Biochemist: What is the target?

Structural biologist: A phage tail terminator-like protein from Pseudomonas, possibly just one domain of it. The binder is a nanobody. Nothing here is measured: all structures and effects on binding are computed.

Biochemist: The target's sequence is: MSQALIKRAFEAALEVYANDKALPVAYPGQAFERPSGMYLSCHAIPALTDSLTLEGDHRLYSGTFQINVIFPAGDGTGDGDEIAQELADHFPLNARFGAVGVQVMTPMSIVAPIITDGLISIPASFSYRLDTN

The starting nanobody, numbered sequentially rather than by an antibody scheme, is: QVQLVESGGGLVQAGGSLRLSCAASGRTDDIFTMGWFRQAPGKERESVAAIVLRTGIAHYADSVKGRFTISRDNSKNTVYLQMNSLKPEDTAVYYCAASQGFPGFDASEYDYWGQGTQVTVSS

Structure prediction before any mutation:
Amino acid sequence: MSQALIKRAFEAALEVYANDKALPVAYPGQAFERPSGMYLSCHAIPALTDSLTLEGDHRLYSGTFQINVIFPAGDGTGDGDEIAQELADHFPLNARFGAVGVQVMTPMSIVAPIITDGLISIPASFSYRLDTN
Amino acid sequence: QVQLVESGGGLVQAGGSLRLSCAASGRTDDIFTMGWFRQAPGKERESVAAIVLRTGIAHYADSVKGRFTISRDNSKNTVYLQMNSLKPEDTAVYYCAASQGFPGFDASEYDYWGQGTQVTVSS
């Protein structure tokens, strides 16, 4: 269940940011009505679970948390770029999240926008790690 | 390595206001979140408010929303809690806390704690 707890920790932190900015968030597996303006989506992408001990009583959970900043094409990307940078500040390298203490292992990477069906999506992601016994 | 010193507590009539301060000193470079907790006699310690230092984004317990405001002054390594429309049920020892992460409202995830300052709201 640690990957589920990790997902919830990052989603809870994203919700705090999104509420402050009055931005809707499309969470995986939840009903979402697409707004006419800017919104966010997010995904936790687990990697393989490892163990650092011979007994297998240690678990290393790792993966990527990706946030997409999604908005209508036609007015440039400046507002979207600003939100992506603020998200990078909200999820800084080395910060720990949730009661489980999952740690951000890379600075958030903001990559080239994707344009589909009149929407621009700016992908932003970071790697995470949680060690448990 | 991090010391937190609260000030601004005292006695106030219901409906009044107080402003608490928490000054951080020492090795503050890794502090990401600061917040306020309170504990009334015979009750568990509860979260009040927290602020992300880099962004200024704050969150509040439902019981204080609209009455309390947390703010920061990063040049002084200080956070403030402005408490308005105080009620007798706000009477508690108020603790400043700091974390290297985003602990939400979980007190067990805060790394550093102040000594506390008493707030008493008379009816």

Where is the site?

Structural biologist: It spans the target's helical residues Val16, Tyr17, Asp20, Glu86, Asp89 and His90, the loop residues Pro92 and Leu93, and a strand from Asn94 to Phe97.

Biochemist: Will F32M, in CDR1, let the binder engage the target more strongly?

Structural biologist: No, far less strongly, the model predicts. The binder's Phe32 rests on target Pro92, and with methionine no reliable complex emerges. Aromatic rings stack well on proline, and a flexible chain is probably a poor substitute.

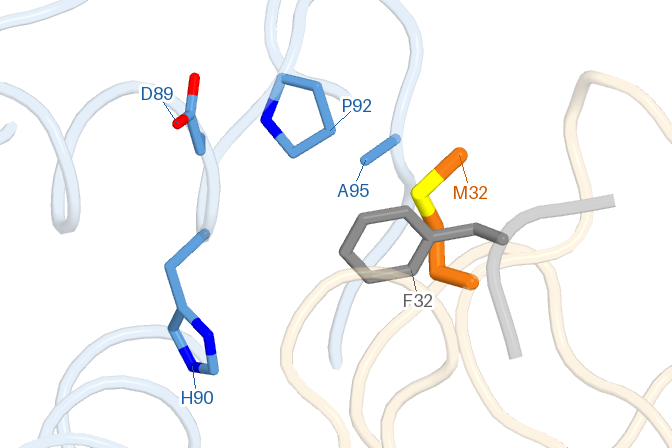
F32M near target Asp89, His90, Pro92 and Ala95, with the old side chain gray, the new one orange and target residues blue. These views use one predicted model apiece and draw its polar contacts as dashes; the text counts only contacts that most of the models share.

Biochemist: Would G101S with F105W, both in CDR3, change binding?

Structural biologist: Yes, it is predicted to be stronger, and this variant becomes the parent sequence. The binder's Gly101 only grazes target Arg96, whereas serine packs against it. Neither residue at binder position 105 keeps a steady hold on the target. The added packing may help, but the credit can't be divided between the mutations.

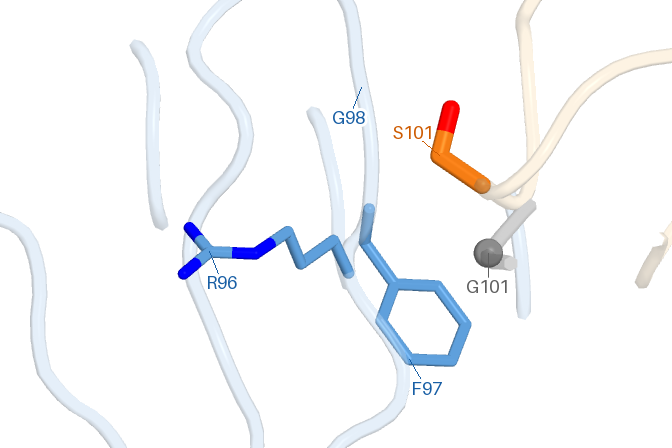
G101S beside target Arg96, Phe97 and Gly98.

Biochemist: What's the outcome of F32Y?

Structural biologist: A predicted reduction, so the binder keeps Phe32. Both rings lie against target Pro92 and Ala95, so the contacts don't explain the loss. Perhaps tyrosine's hydroxyl is awkward to accommodate on this nonpolar patch.

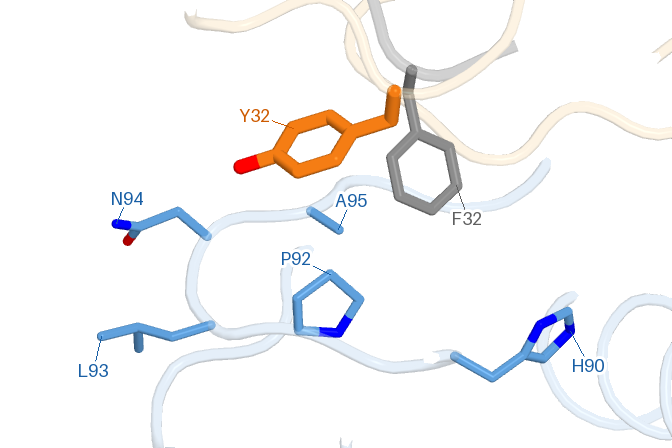
F32Y with target His90, Pro92, Leu93, Asn94 and Ala95.

Biochemist: Your verdict on F102R, in CDR3: a help, a hindrance, or neither?

Structural biologist: A major hindrance in the model. The binder's Phe102 nestles among target Ala13, Val16, His90 and Phe97, while its backbone hydrogen-bonds to those of Arg96 and Gly98. With arginine the binder finds no convincing placement, probably because burying a charge in this largely hydrophobic spot is costly.

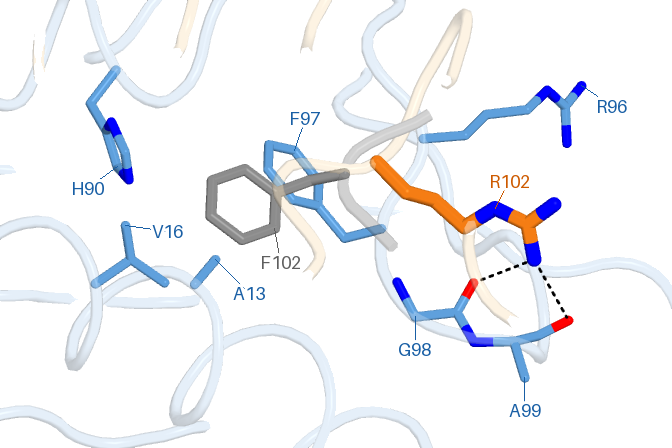
F102R amid target Ala13, Val16, His90, Arg96, Phe97, Gly98 and Ala99.

Biochemist: Will F102I make the binder engage more strongly?

Structural biologist: Yes, far more strongly by prediction, and it is carried forward. Isoleucine keeps the contacts with target His90 and Phe97 and the backbone bond to Arg96. It gives up Ala13, Val16 and the Gly98 bond, and takes on Pro92 and Ala95.

The whole binder shifts too. Its Phe32 gains packing on target Asn94, its Arg54 on Asp89 and its Thr55 on His90, while its His59 leaves target Val16 and its Glu109 leaves Ala99. I infer that a smaller, branched hydrophobe lets the loops settle into a better overall fit.

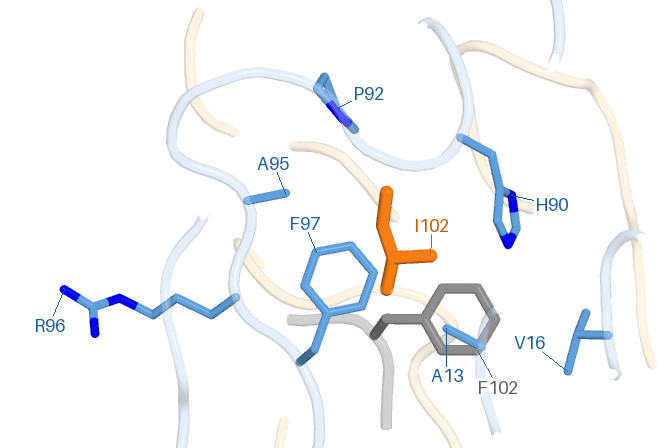
F102I among target Ala13, Val16, His90, Pro92, Ala95, Arg96 and Phe97.

Biochemist: Would D30L, in CDR1, bind any differently from that parent sequence?

Structural biologist: No, essentially the same binding is expected, and it isn't kept. The binder's Asp30 just brushes target Asn94, and leucine makes no lasting contact, so there seems little to lose. Binder Gln100 gains a hydrogen bond to target Arg96, without apparent benefit.

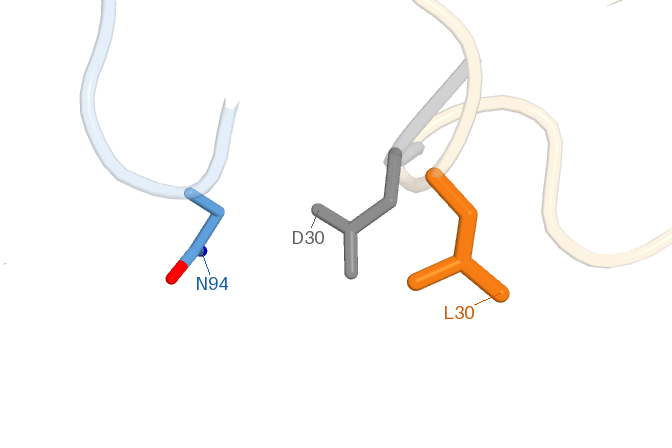
D30L near target Asn94.

Biochemist: What comes of D30G together with S101V?

Structural biologist: No meaningful predicted shift, so the parent sequence stands. Glycine drops the faint touch on target Asn94, while valine packs on target Arg96 as serine does and also reaches Phe97. Both may be neutral, or their effects may cancel.

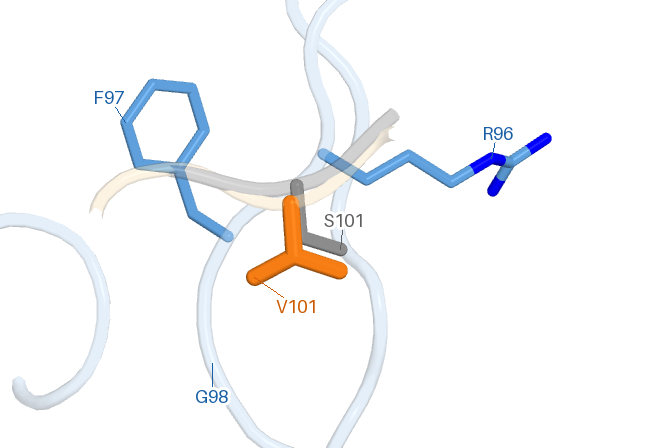
S101V beside target Arg96, Phe97 and Gly98.

Biochemist: Is V52R, in CDR2, a help, a hindrance, or neither?

Structural biologist: A large hindrance, as computed. The binder's Val52 is only just within reach of target His90, yet arginine leaves the complex without a dependable pose. There may be no room for a long, charged side chain there.

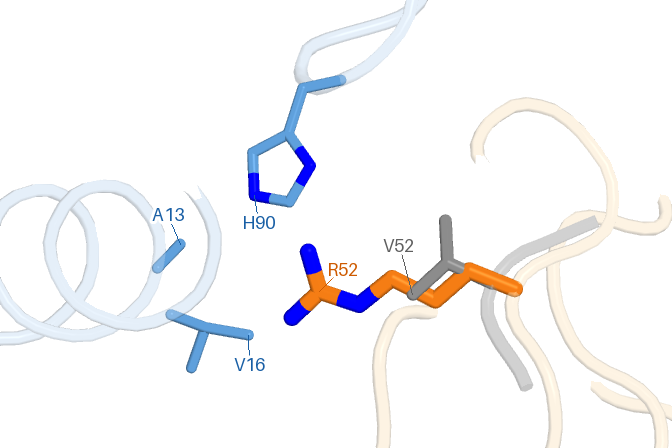
V52R near target Ala13, Val16 and His90.

Biochemist: Will Q100E, in CDR3, strengthen the engagement?

Structural biologist: No, it is predicted to weaken it greatly. The binder's Gln100 forms a backbone-to-backbone hydrogen bond with target Arg96. Glutamate hardly meets that residue, and binder Ile102 loses its packing on target Ala95. An acid near an arginine sounds attractive, but no salt bridge appears, and the charge may instead disturb how the loop lies along the strand.

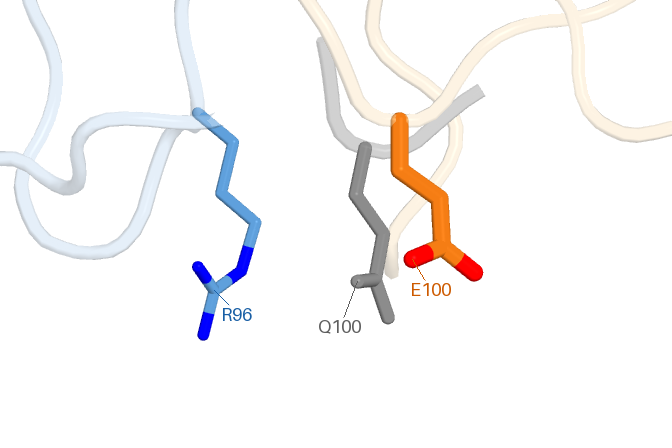
Q100E beside target Arg96.

Biochemist: Would E109S, also in CDR3, alter binding?

Structural biologist: Yes, stronger binding is predicted, making this the new parent sequence. Since the shift that came with Ile102, binder Glu109 has had no stable contact with the target, and serine has none either. The contacts at this position don't account for the gain, so it may be indirect.

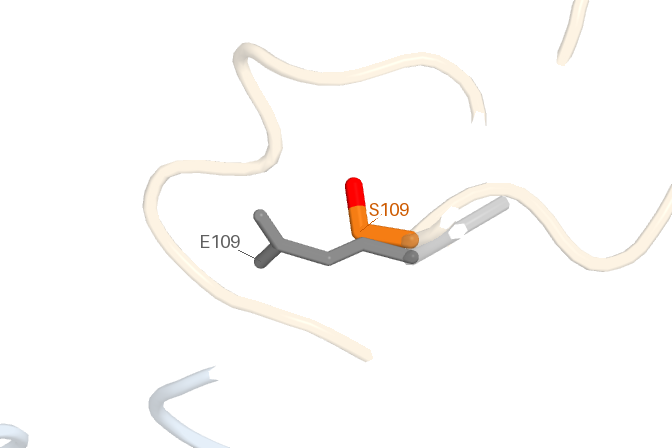
E109S, with no target residue close enough to be drawn.

Biochemist: What's the outcome of R54W, in CDR2?

Structural biologist: A steep predicted reduction. The binder's Arg54 lies against target Asp89 and Pro92, and tryptophan yields no trustworthy pose. It removes a positive charge beside an acid and adds rigid bulk, either of which could be responsible.

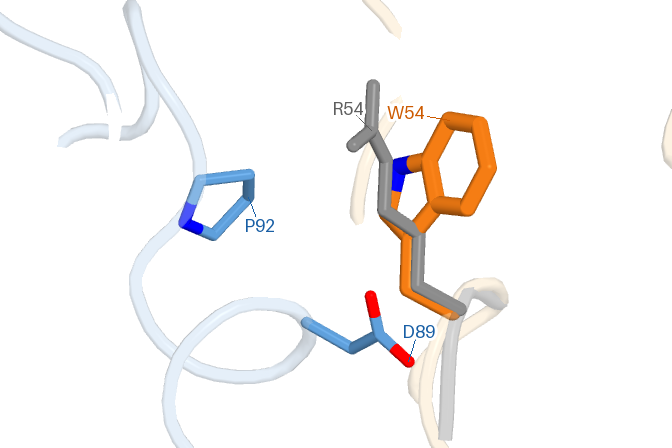
R54W near target Asp89 and Pro92, with the variant laid onto the earlier design's pose.

Biochemist: And your verdict on D30H with Q100Y?

Structural biologist: A severe hindrance, the model says. In the current parent sequence, Asp30 packs on target Asn94 and hydrogen-bonds to it, while binder Gln100 holds its backbone bond to target Arg96. The variant can't be placed with confidence. I suspect the tyrosine, since position 30 has tolerated other changes and position 100 has not, but neither mutation is tested alone.

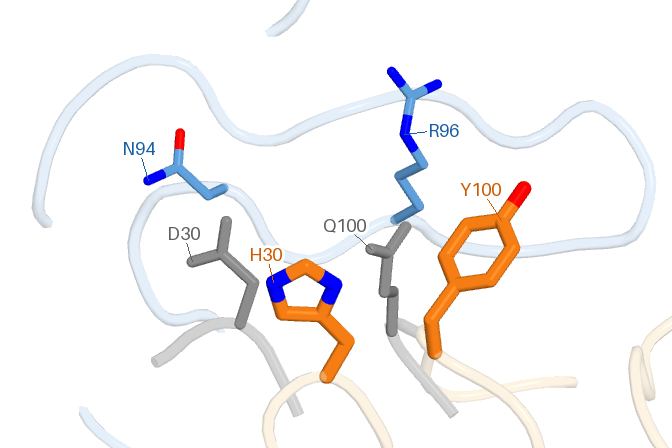
Q100Y and D30H with target Asn94 and Arg96.

Biochemist: Will F32L with T55N, in CDR1 and CDR2, give stronger engagement?

Structural biologist: No, the prediction is far weaker. The binder's Phe32 covers target Pro92, Asn94 and Ala95, and its Thr55 sits against target Asp89 and His90. With both replaced, no credible complex forms. Losing the ring or threonine's compact, branched shape could each matter, and this variant can't separate them.

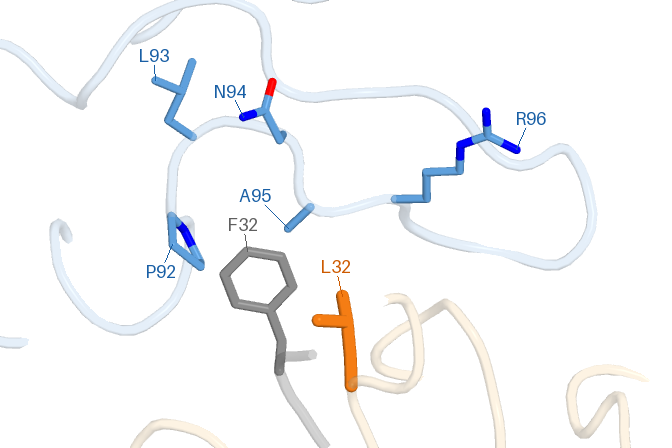
F32L with target Pro92, Leu93, Asn94, Ala95 and Arg96.

Biochemist: Would D30M make any difference?

Structural biologist: No, essentially none is predicted, and the binder keeps Asp30. Methionine still packs on target Asn94 but loses the hydrogen bond. Meanwhile binder Gln100 gains a hydrogen bond to the backbone of target Asn94 and packs on Arg96. Either these compensate, or aspartate's bond is worth little.

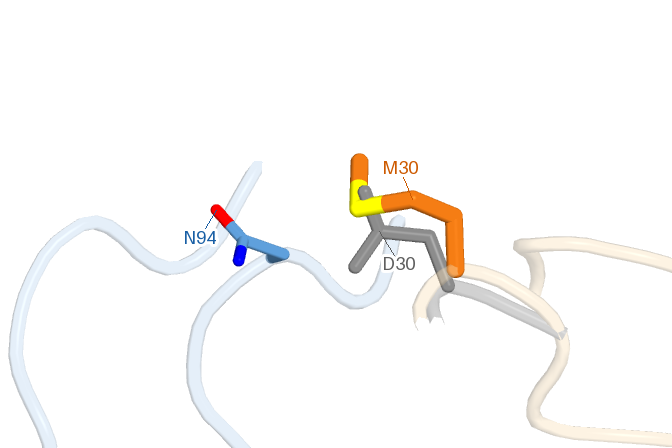
D30M beside target Asn94.

Biochemist: What's the outcome of F32L alone?

Structural biologist: A large predicted reduction. The binder's ring no longer covers target Pro92, Asn94 and Ala95, and the pose again becomes uncertain. Leucine is thus enough to account for the earlier pair's loss, leaving the effect of T55N unknown. Taken with methionine and tyrosine, this suggests that the patch prefers a flat, wholly nonpolar ring.

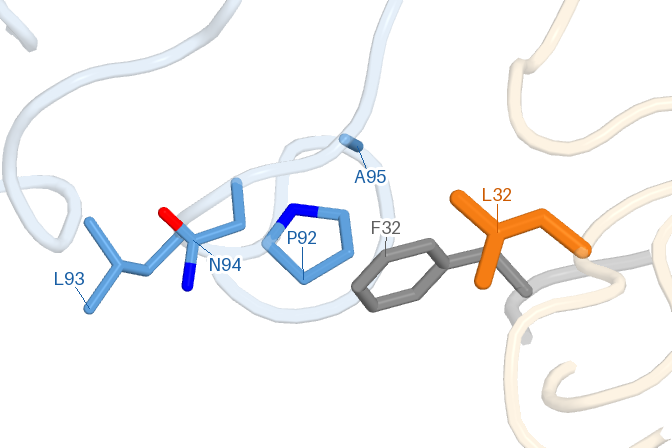
F32L near target Pro92, Leu93, Asn94 and Ala95.

Biochemist: Which design is best overall?

Structural biologist: The one carrying G101S, F102I, F105W and E109S. Its interface is confidently modelled, and it is predicted to bind far better than the start.

Its sequence is: QVQLVESGGGLVQAGGSLRLSCAASGRTDDIFTMGWFRQAPGKERESVAAIVLRTGIAHYADSVKGRFTISRDNSKNTVYLQMNSLKPEDTAVYYCAASQSIPGWDASSYDYWGQGTQVTVSS

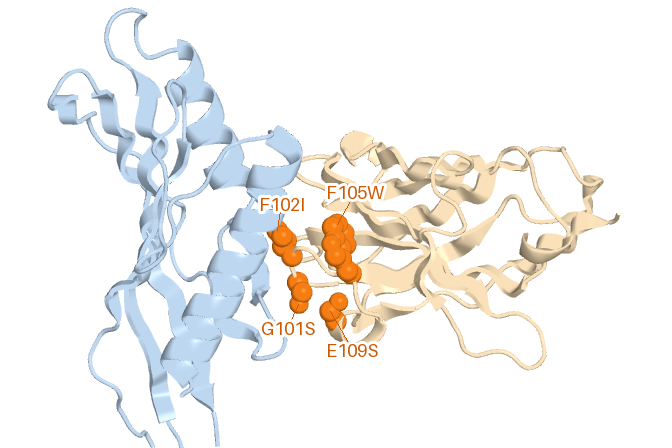
The whole final complex, with the target pale blue, the binder pale orange and the side chains that differ from the start as orange spheres.

Biochemist: So what does this target want from a binder?

Structural biologist: The predictions favor two hydrophobic anchors around target Pro92 and Ala95: the binder's Phe32, and its Ile102, which also reaches target His90 and Phe97. They favor keeping binder Gln100, which joins Ile102 in backbone bonding to target Arg96, and binder Arg54 beside target Asp89.

On the helices, binder Thr55 meets target Asp89 and His90, binder Ile57 meets Tyr17 and Asp20, and binder Pro103 meets Val16, though none is varied on its own. The predictions also favor Ser109, and Ser101 paired with Trp105, for less certain reasons. Binder position 30 appears permissive.

In the binder, they argue against methionine, leucine or tyrosine at 32, arginine at 52 or 102, tryptophan at 54, glutamate at 100, and His30 combined with Tyr100.